# An antibody Fv against the helices and loop of a DNA-binding protein

The surface covered by this antibody Fv centres on a short loop of its target, a DNA-binding protein, and extends across the neighbouring helices to the C-terminus. It mixes leucines and aromatic rings with charged side chains and accessible backbone.

Target sequence: MTSTEENIIERYGALLTLPQVAELLHRSPEGLRVTLTRDNDVSRKLLPARIKIGRRVLFKTAAVARLFAE

Starting Fv: VH: QVHLVQSGAEVKEPGSSVTVSCKASGGTYKNLTISWVRQAPGQGLEWMGGILAFFNLPTSAQRFQGRVTFTADESTTTVYMDLSSLRSDDTAVYYCARLELIFSSFSPGSAYRTIWSWGQGTLVTVSS VL: EIVMTQSPATLSLSSGERATLSCRASRSVRSRLAWYQQKPGQAPRLLIYDATTRATGFSARFAGSGSGTEFTLTISSLQSEDSAIYYCQQSFEPNAYTFGQGTKVEIK

All structures and effects on binding described here are computed, not measured. Antibody residues carry the prefix HC (heavy chain) or LC (light chain), and unprefixed residues belong to the target. Numbering is sequential along each chain. Each variant is built on, and compared with, the working design, the best so far.

## The central loop and its flanks

The first variant combines HC L57Q, HC L99F and HC P108F. The original leucines rest against R27 and V42, and against H26, respectively, while the proline grazes R11. Predicted binding is reduced, and no reliable pose emerges to show why.

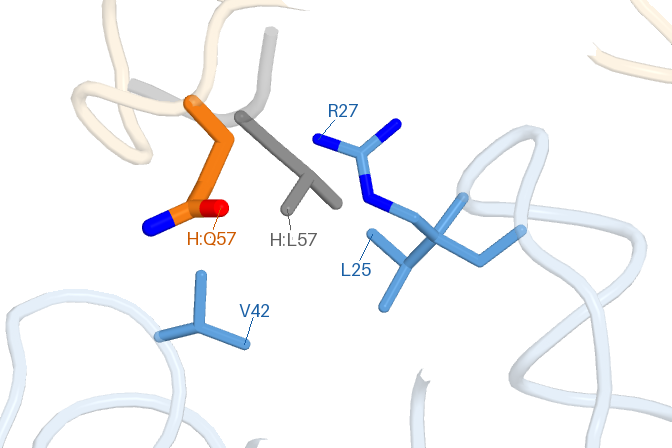
HC L57Q beside L25, R27 and V42, with the old side chain gray, the new one orange and target residues blue. In every panel, a dashed line is a polar contact in that particular model; the description keeps to bonds found in a majority of the models.

HC F55H and HC F103H replace rings that lie on two patches, L25/K45/L67/F68 and N7/I8/R11/Y12, while HC A111I alters a residue whose backbone hydrogen-bonds to E23. This set reduces predicted binding. The pose is uncertain, but histidine may be too polar for these patches.

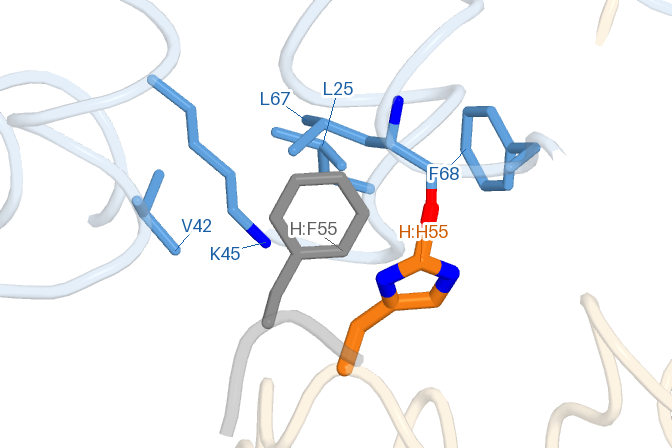
HC F55H among L25, V42, K45, L67 and F68.

HC R113K, LC P94S and LC Y97S change three neighbours of H26. The arginine also hydrogen-bonds to the L24 backbone, and the proline meets R27. Predicted binding is reduced, with no dependable structure. Smaller side chains plausibly leave H26 less enclosed.

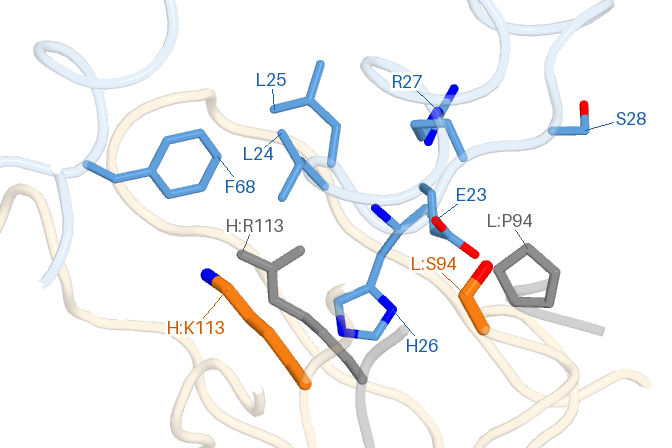
LC P94S and HC R113K around L24, H26 and R27.

HC R113Y alone replaces the arginine that spans H26 and the L24 backbone. Predicted binding is greatly improved, and the swap is kept. Tyrosine preserves both contacts and adds packing against L24, although HC L99 leaves H26. A rigid ring with a hydroxyl tip probably suits this partly nonpolar site better than a flexible cation.

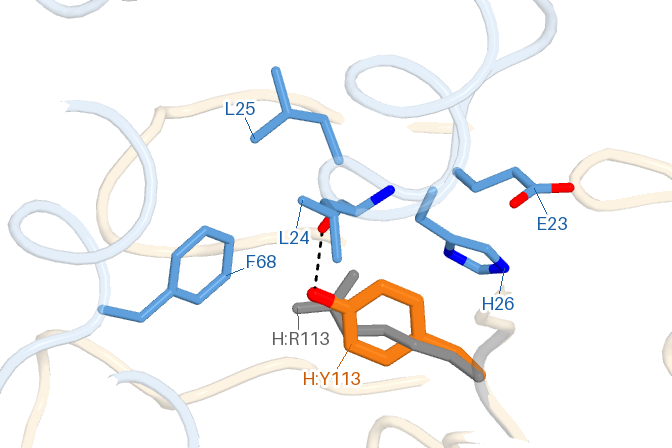
HC R113Y beside L24, L25 and H26.

## The target's termini and the rim of the loop

In the next variant, HC N31E, HC P58I and LC Y97L replace three hydrogen-bonding residues. The asparagine bonds to E70 and the F68 backbone, the proline's backbone to R27, and the tyrosine to H26. Predicted binding is greatly reduced, and without a trustworthy pose the cause stays open.

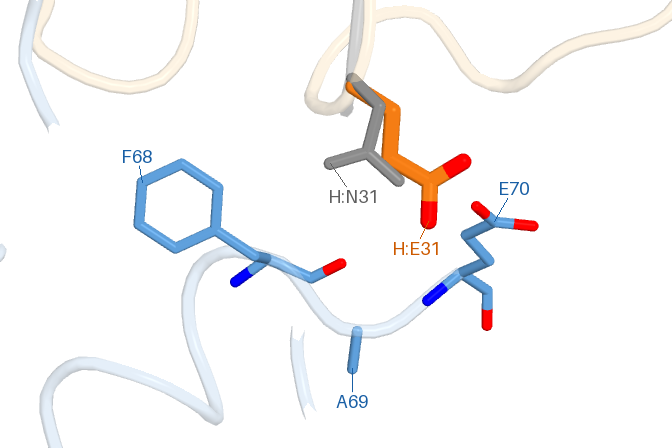
HC N31E, laid onto the earlier design's pose, near F68, A69 and E70.

HC N31E is then combined with HC T28N and HC K30R, where threonine brushes E70 and lysine lies against L67 and A69. The trio improves predicted binding and enters the working design. HC N28 now hydrogen-bonds to the F68 backbone, HC R30 to the backbones of R66 and A69, and HC E31 to T4. Engaging both ends of the target may explain the gain.

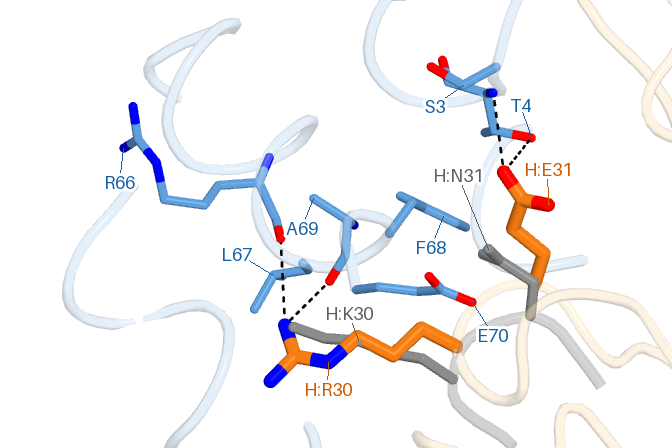
HC K30R and HC N31E near T4, R66, F68 and A69.

On its own, LC Y97L removes a ring that touches and hydrogen-bonds to H26. Predicted binding is essentially unchanged, so tyrosine stays. Leucine scarcely reaches H26, which suggests that this contact is dispensable. With HC N31E also tolerated, HC P58I becomes the likeliest cause of the earlier loss.

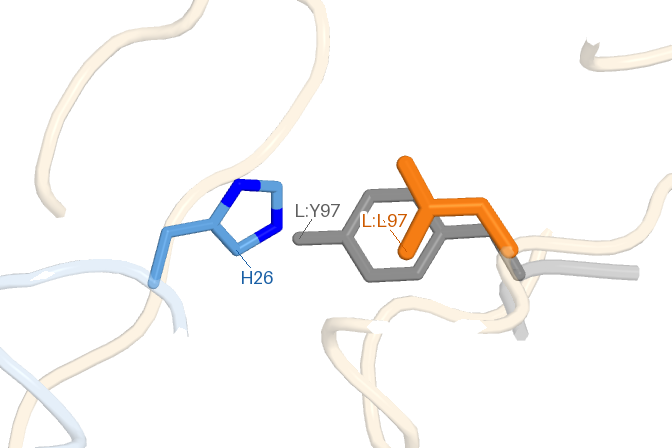
LC Y97L beside H26.

## The hydrophobic face and R27

HC T33A, HC L52F, HC L101F and HC S110G come together. HC L52 sits on L25, and the other contacts are light: HC T33 with H26, HC L101 with T4, E23 and L24, and HC S110 with Y12 and E23. Predicted binding is sharply reduced. No pose is reliable, though two added rings could crowd the interface.

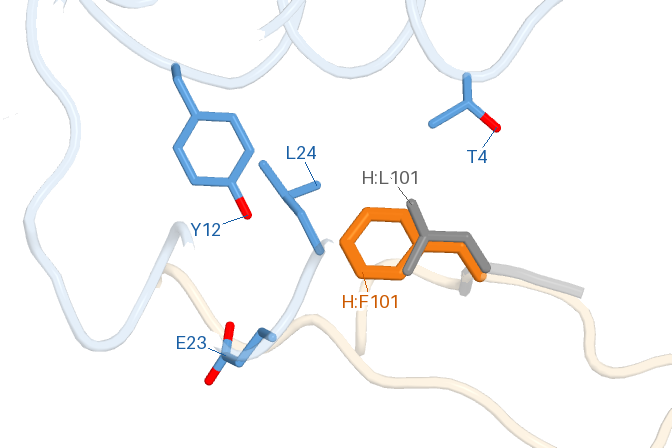
HC L101F near T4, Y12, E23 and L24.

Another variant carries HC S35T, HC F54L, HC P58R and HC L101V. In that order, the old residues graze H26, lean on K45, bond through the backbone to R27, and skim T4, E23 and L24. The result is greatly reduced predicted binding. HC L54 finds F68 and bonds to K45, but HC R58 loses the R27 bond and the hold on the C-terminus loosens. Proline may be needed at HC 58 to shape the backbone.

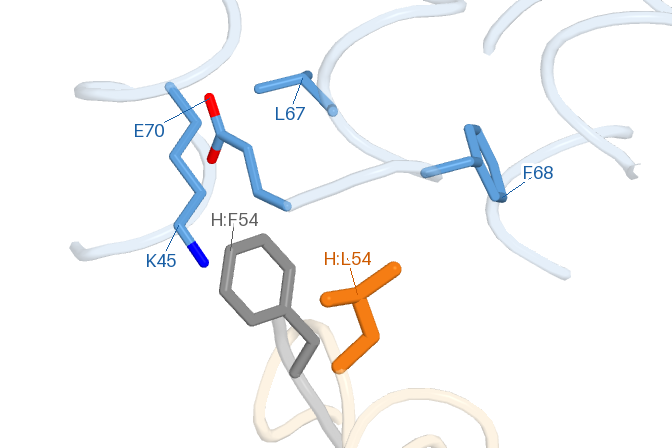
HC F54L near K45, L67 and F68.

HC T33V, HC A53P and HC T59I alter, respectively, a faint contact with H26, a position with no steady contact, and a hydrogen bond to R27. Predicted binding is improved, and all three are carried forward. That bond disappears, while HC N56 gains one to D41. The contacts explain little, although proline might stiffen CDR-H2 favourably.

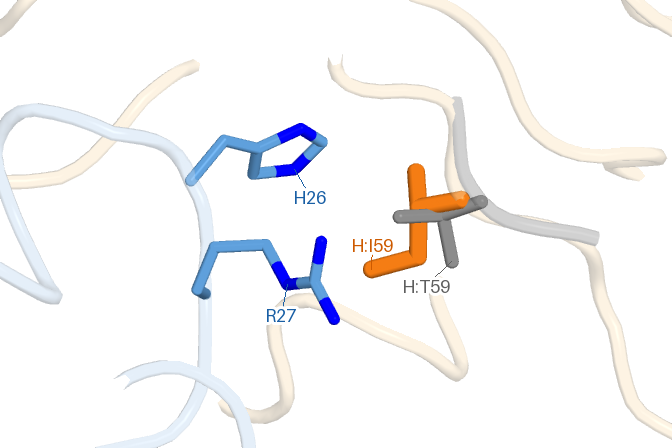
HC T59I beside H26 and R27.

HC R30E, HC F55L, HC L57F and LC P94S replace the arginine bonded to R66 and A69, the ring on the L25 patch, the leucine on R27 and V42, and the proline on H26 and R27. Together they greatly reduce predicted binding. HC F57 and LC S94 add contacts, but HC E30 loses the backbone bonds and HC L55 hardly reaches its patch. Both losses could matter, since glutamate cannot donate hydrogen bonds to carbonyls and leucine fills less space.

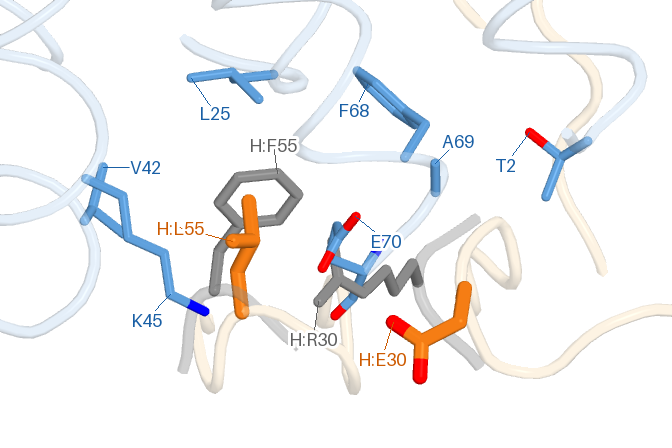
HC R30E and HC F55L with L25, K45, F68, A69 and E70.

HC L52F and HC L101I, replacing leucines on L25 and L24, are joined by HC I59T and LC N95E. HC I59 only brushes H26, and LC N95 has no stable partner. With predicted binding improved, this becomes the working design. HC F52 spans L25 and F68, HC I101 keeps L24, and HC T59 regains its R27 bond. LC E95 forms a salt bridge with R27 and hydrogen-bonds to S28. Charge pairing and fuller packing may both contribute.

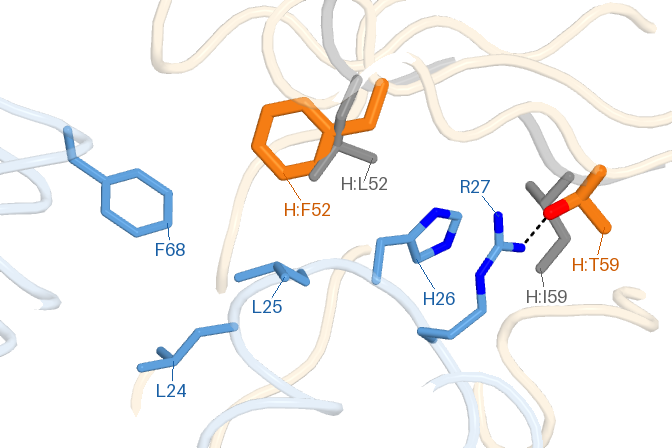
HC L52F and HC I59T near L25, R27 and F68.

## The helical patches and their edges

HC F55W and HC F103D change the rings on the L25 and N7/I8/R11/Y12 patches. They come with LC R32F, at a salt bridge to E23, and LC P94Y, beside H26 and R27. Predicted binding is strongly reduced. Tryptophan reaches further, to V42 and L46, but HC D103 trades its packing for a salt bridge with R11. The E23 bridge and the LC 94 backbone bond to H26 vanish. These losses probably outweigh any added surface.

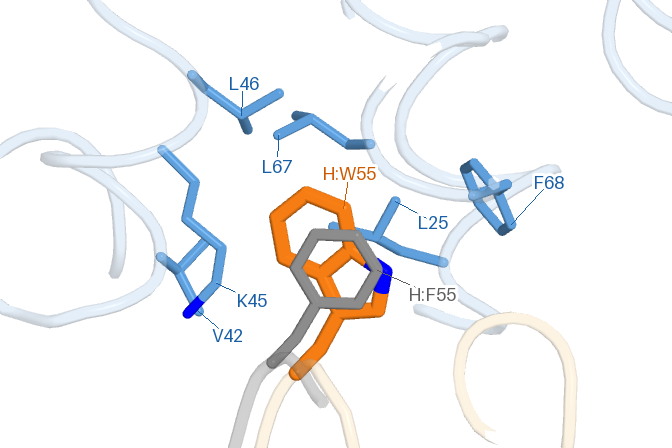
HC F55W among L25, V42, K45, L46, L67 and F68.

HC S110T adds a methyl group to a serine that skims Y12 and E23. It leaves predicted binding about unchanged and is not kept. Threonine makes the same faint contacts, as might be expected at the periphery.

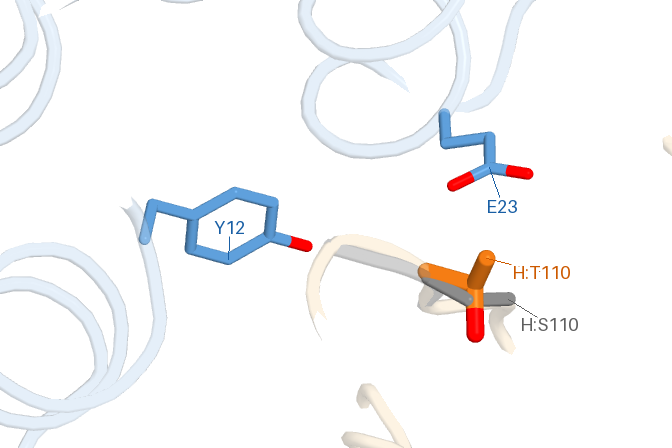
HC S110T near Y12 and E23.

HC L57F, now alone, enlarges a leucine lying on L25, R27 and V42. Predicted binding is effectively unchanged, and leucine remains. The ring reaches L32 and T35 and its backbone bonds to R27, but HC F55 loses F68 and HC T59 loses its R27 bond. Gains and losses appear to cancel.

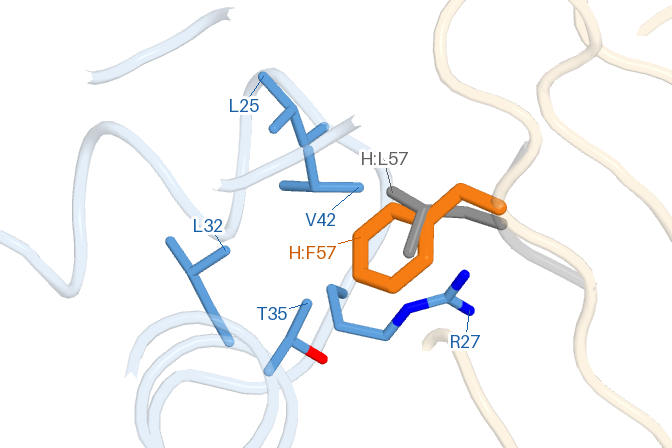
HC L57F with L25, R27, L32, T35 and V42.

## Polar contacts at the loop and C-terminus

HC Y113N, LC P94T and LC E95Y replace residues that between them hydrogen-bond to L24, H26 and S28 and pair with R27. Predicted binding is greatly reduced. The new residues merely rest on H26 or S28, so the missing polar network is the likely cause.

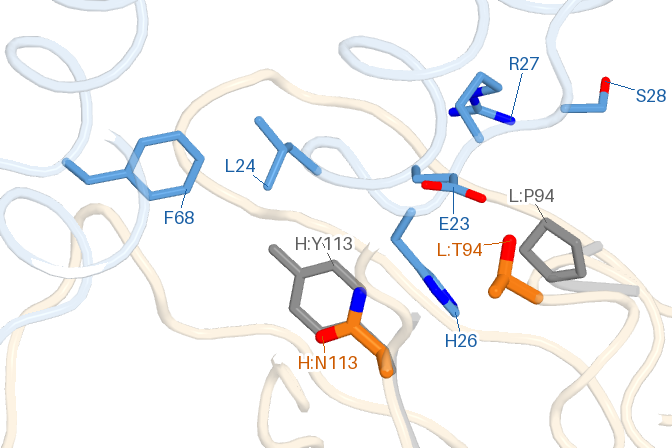
HC Y113N and LC P94T around L24, H26, R27 and S28.

HC R30I, HC S110N and LC E95N change the arginine bonded to the L67 and A69 backbones, the serine near Y12 and E23, and the glutamate holding R27 and S28. Here too, predicted binding is greatly reduced. Isoleucine touches F68 and E70 without hydrogen bonds, while HC N110 and LC N95 only graze Y12 and S28, respectively. Losing two polar anchors probably accounts for much of the drop.

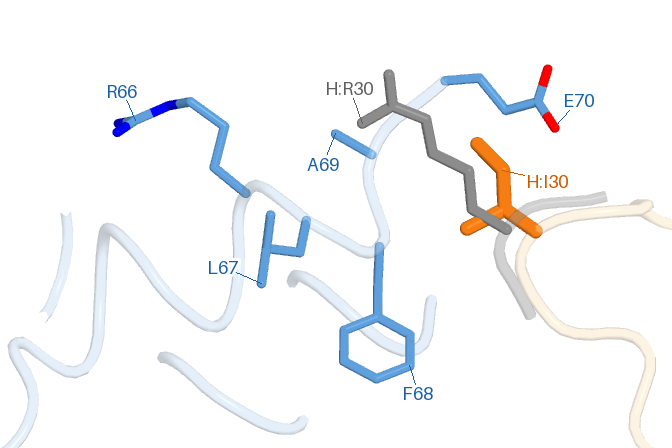
HC R30I beside L67, F68, A69 and E70.

## The interface as a whole

The best design carries HC T28N, HC K30R, HC N31E, HC T33V, HC L52F, HC A53P, HC L101I, HC R113Y and LC N95E. Its predicted binding is greatly improved over the start, and its interface is modelled with confidence.

Final Fv: VH: QVHLVQSGAEVKEPGSSVTVSCKASGGNYRELVISWVRQAPGQGLEWMGGIFPFFNLPTSAQRFQGRVTFTADESTTTVYMDLSSLRSDDTAVYYCARLEIIFSSFSPGSAYYTIWSWGQGTLVTVSS VL: EIVMTQSPATLSLSSGERATLSCRASRSVRSRLAWYQQKPGQAPRLLIYDATTRATGFSARFAGSGSGTEFTLTISSLQSEDSAIYYCQQSFEPEAYTFGQGTKVEIK

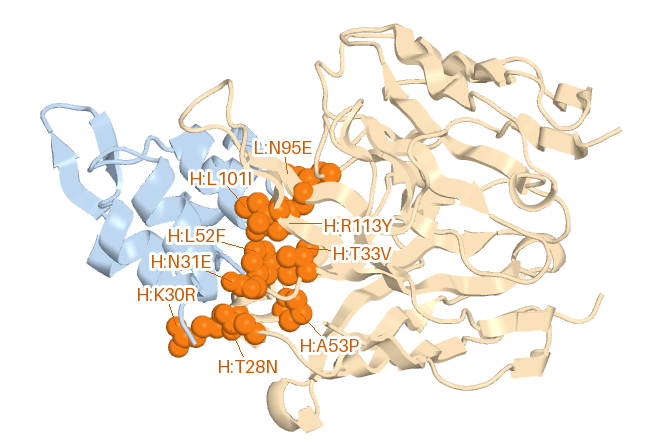
The final complex, with the target pale blue, the binder pale orange and the side chains that differ from the start as orange spheres.

The predictions favour aromatic packing surrounded by well-placed polar groups. The clearest preference is tyrosine at HC 113, against L24 and H26, the only gain traced to a single swap. Evidence from combined swaps supports phenylalanines at HC 52 and HC 55 over L25 and F68, and at HC 103 on the N-terminal helix. It also supports a hydrogen-bond donor such as arginine at HC 30 for the C-terminal backbone, polar partners at HC 28 and HC 31, glutamate at LC 95 opposite R27, and arginine at LC 32 opposite E23.

The predictions argue against shrinking the rings at HC 55 and HC 103 or making them polar, removing the charged anchors, or replacing the prolines at HC 58 and LC 94, although none of these changes is tested alone. HC 57, HC 110 and LC 97 each tolerate the single swap tried, without predicted benefit. Extra contact seems to offer little on this surface when it displaces an existing one.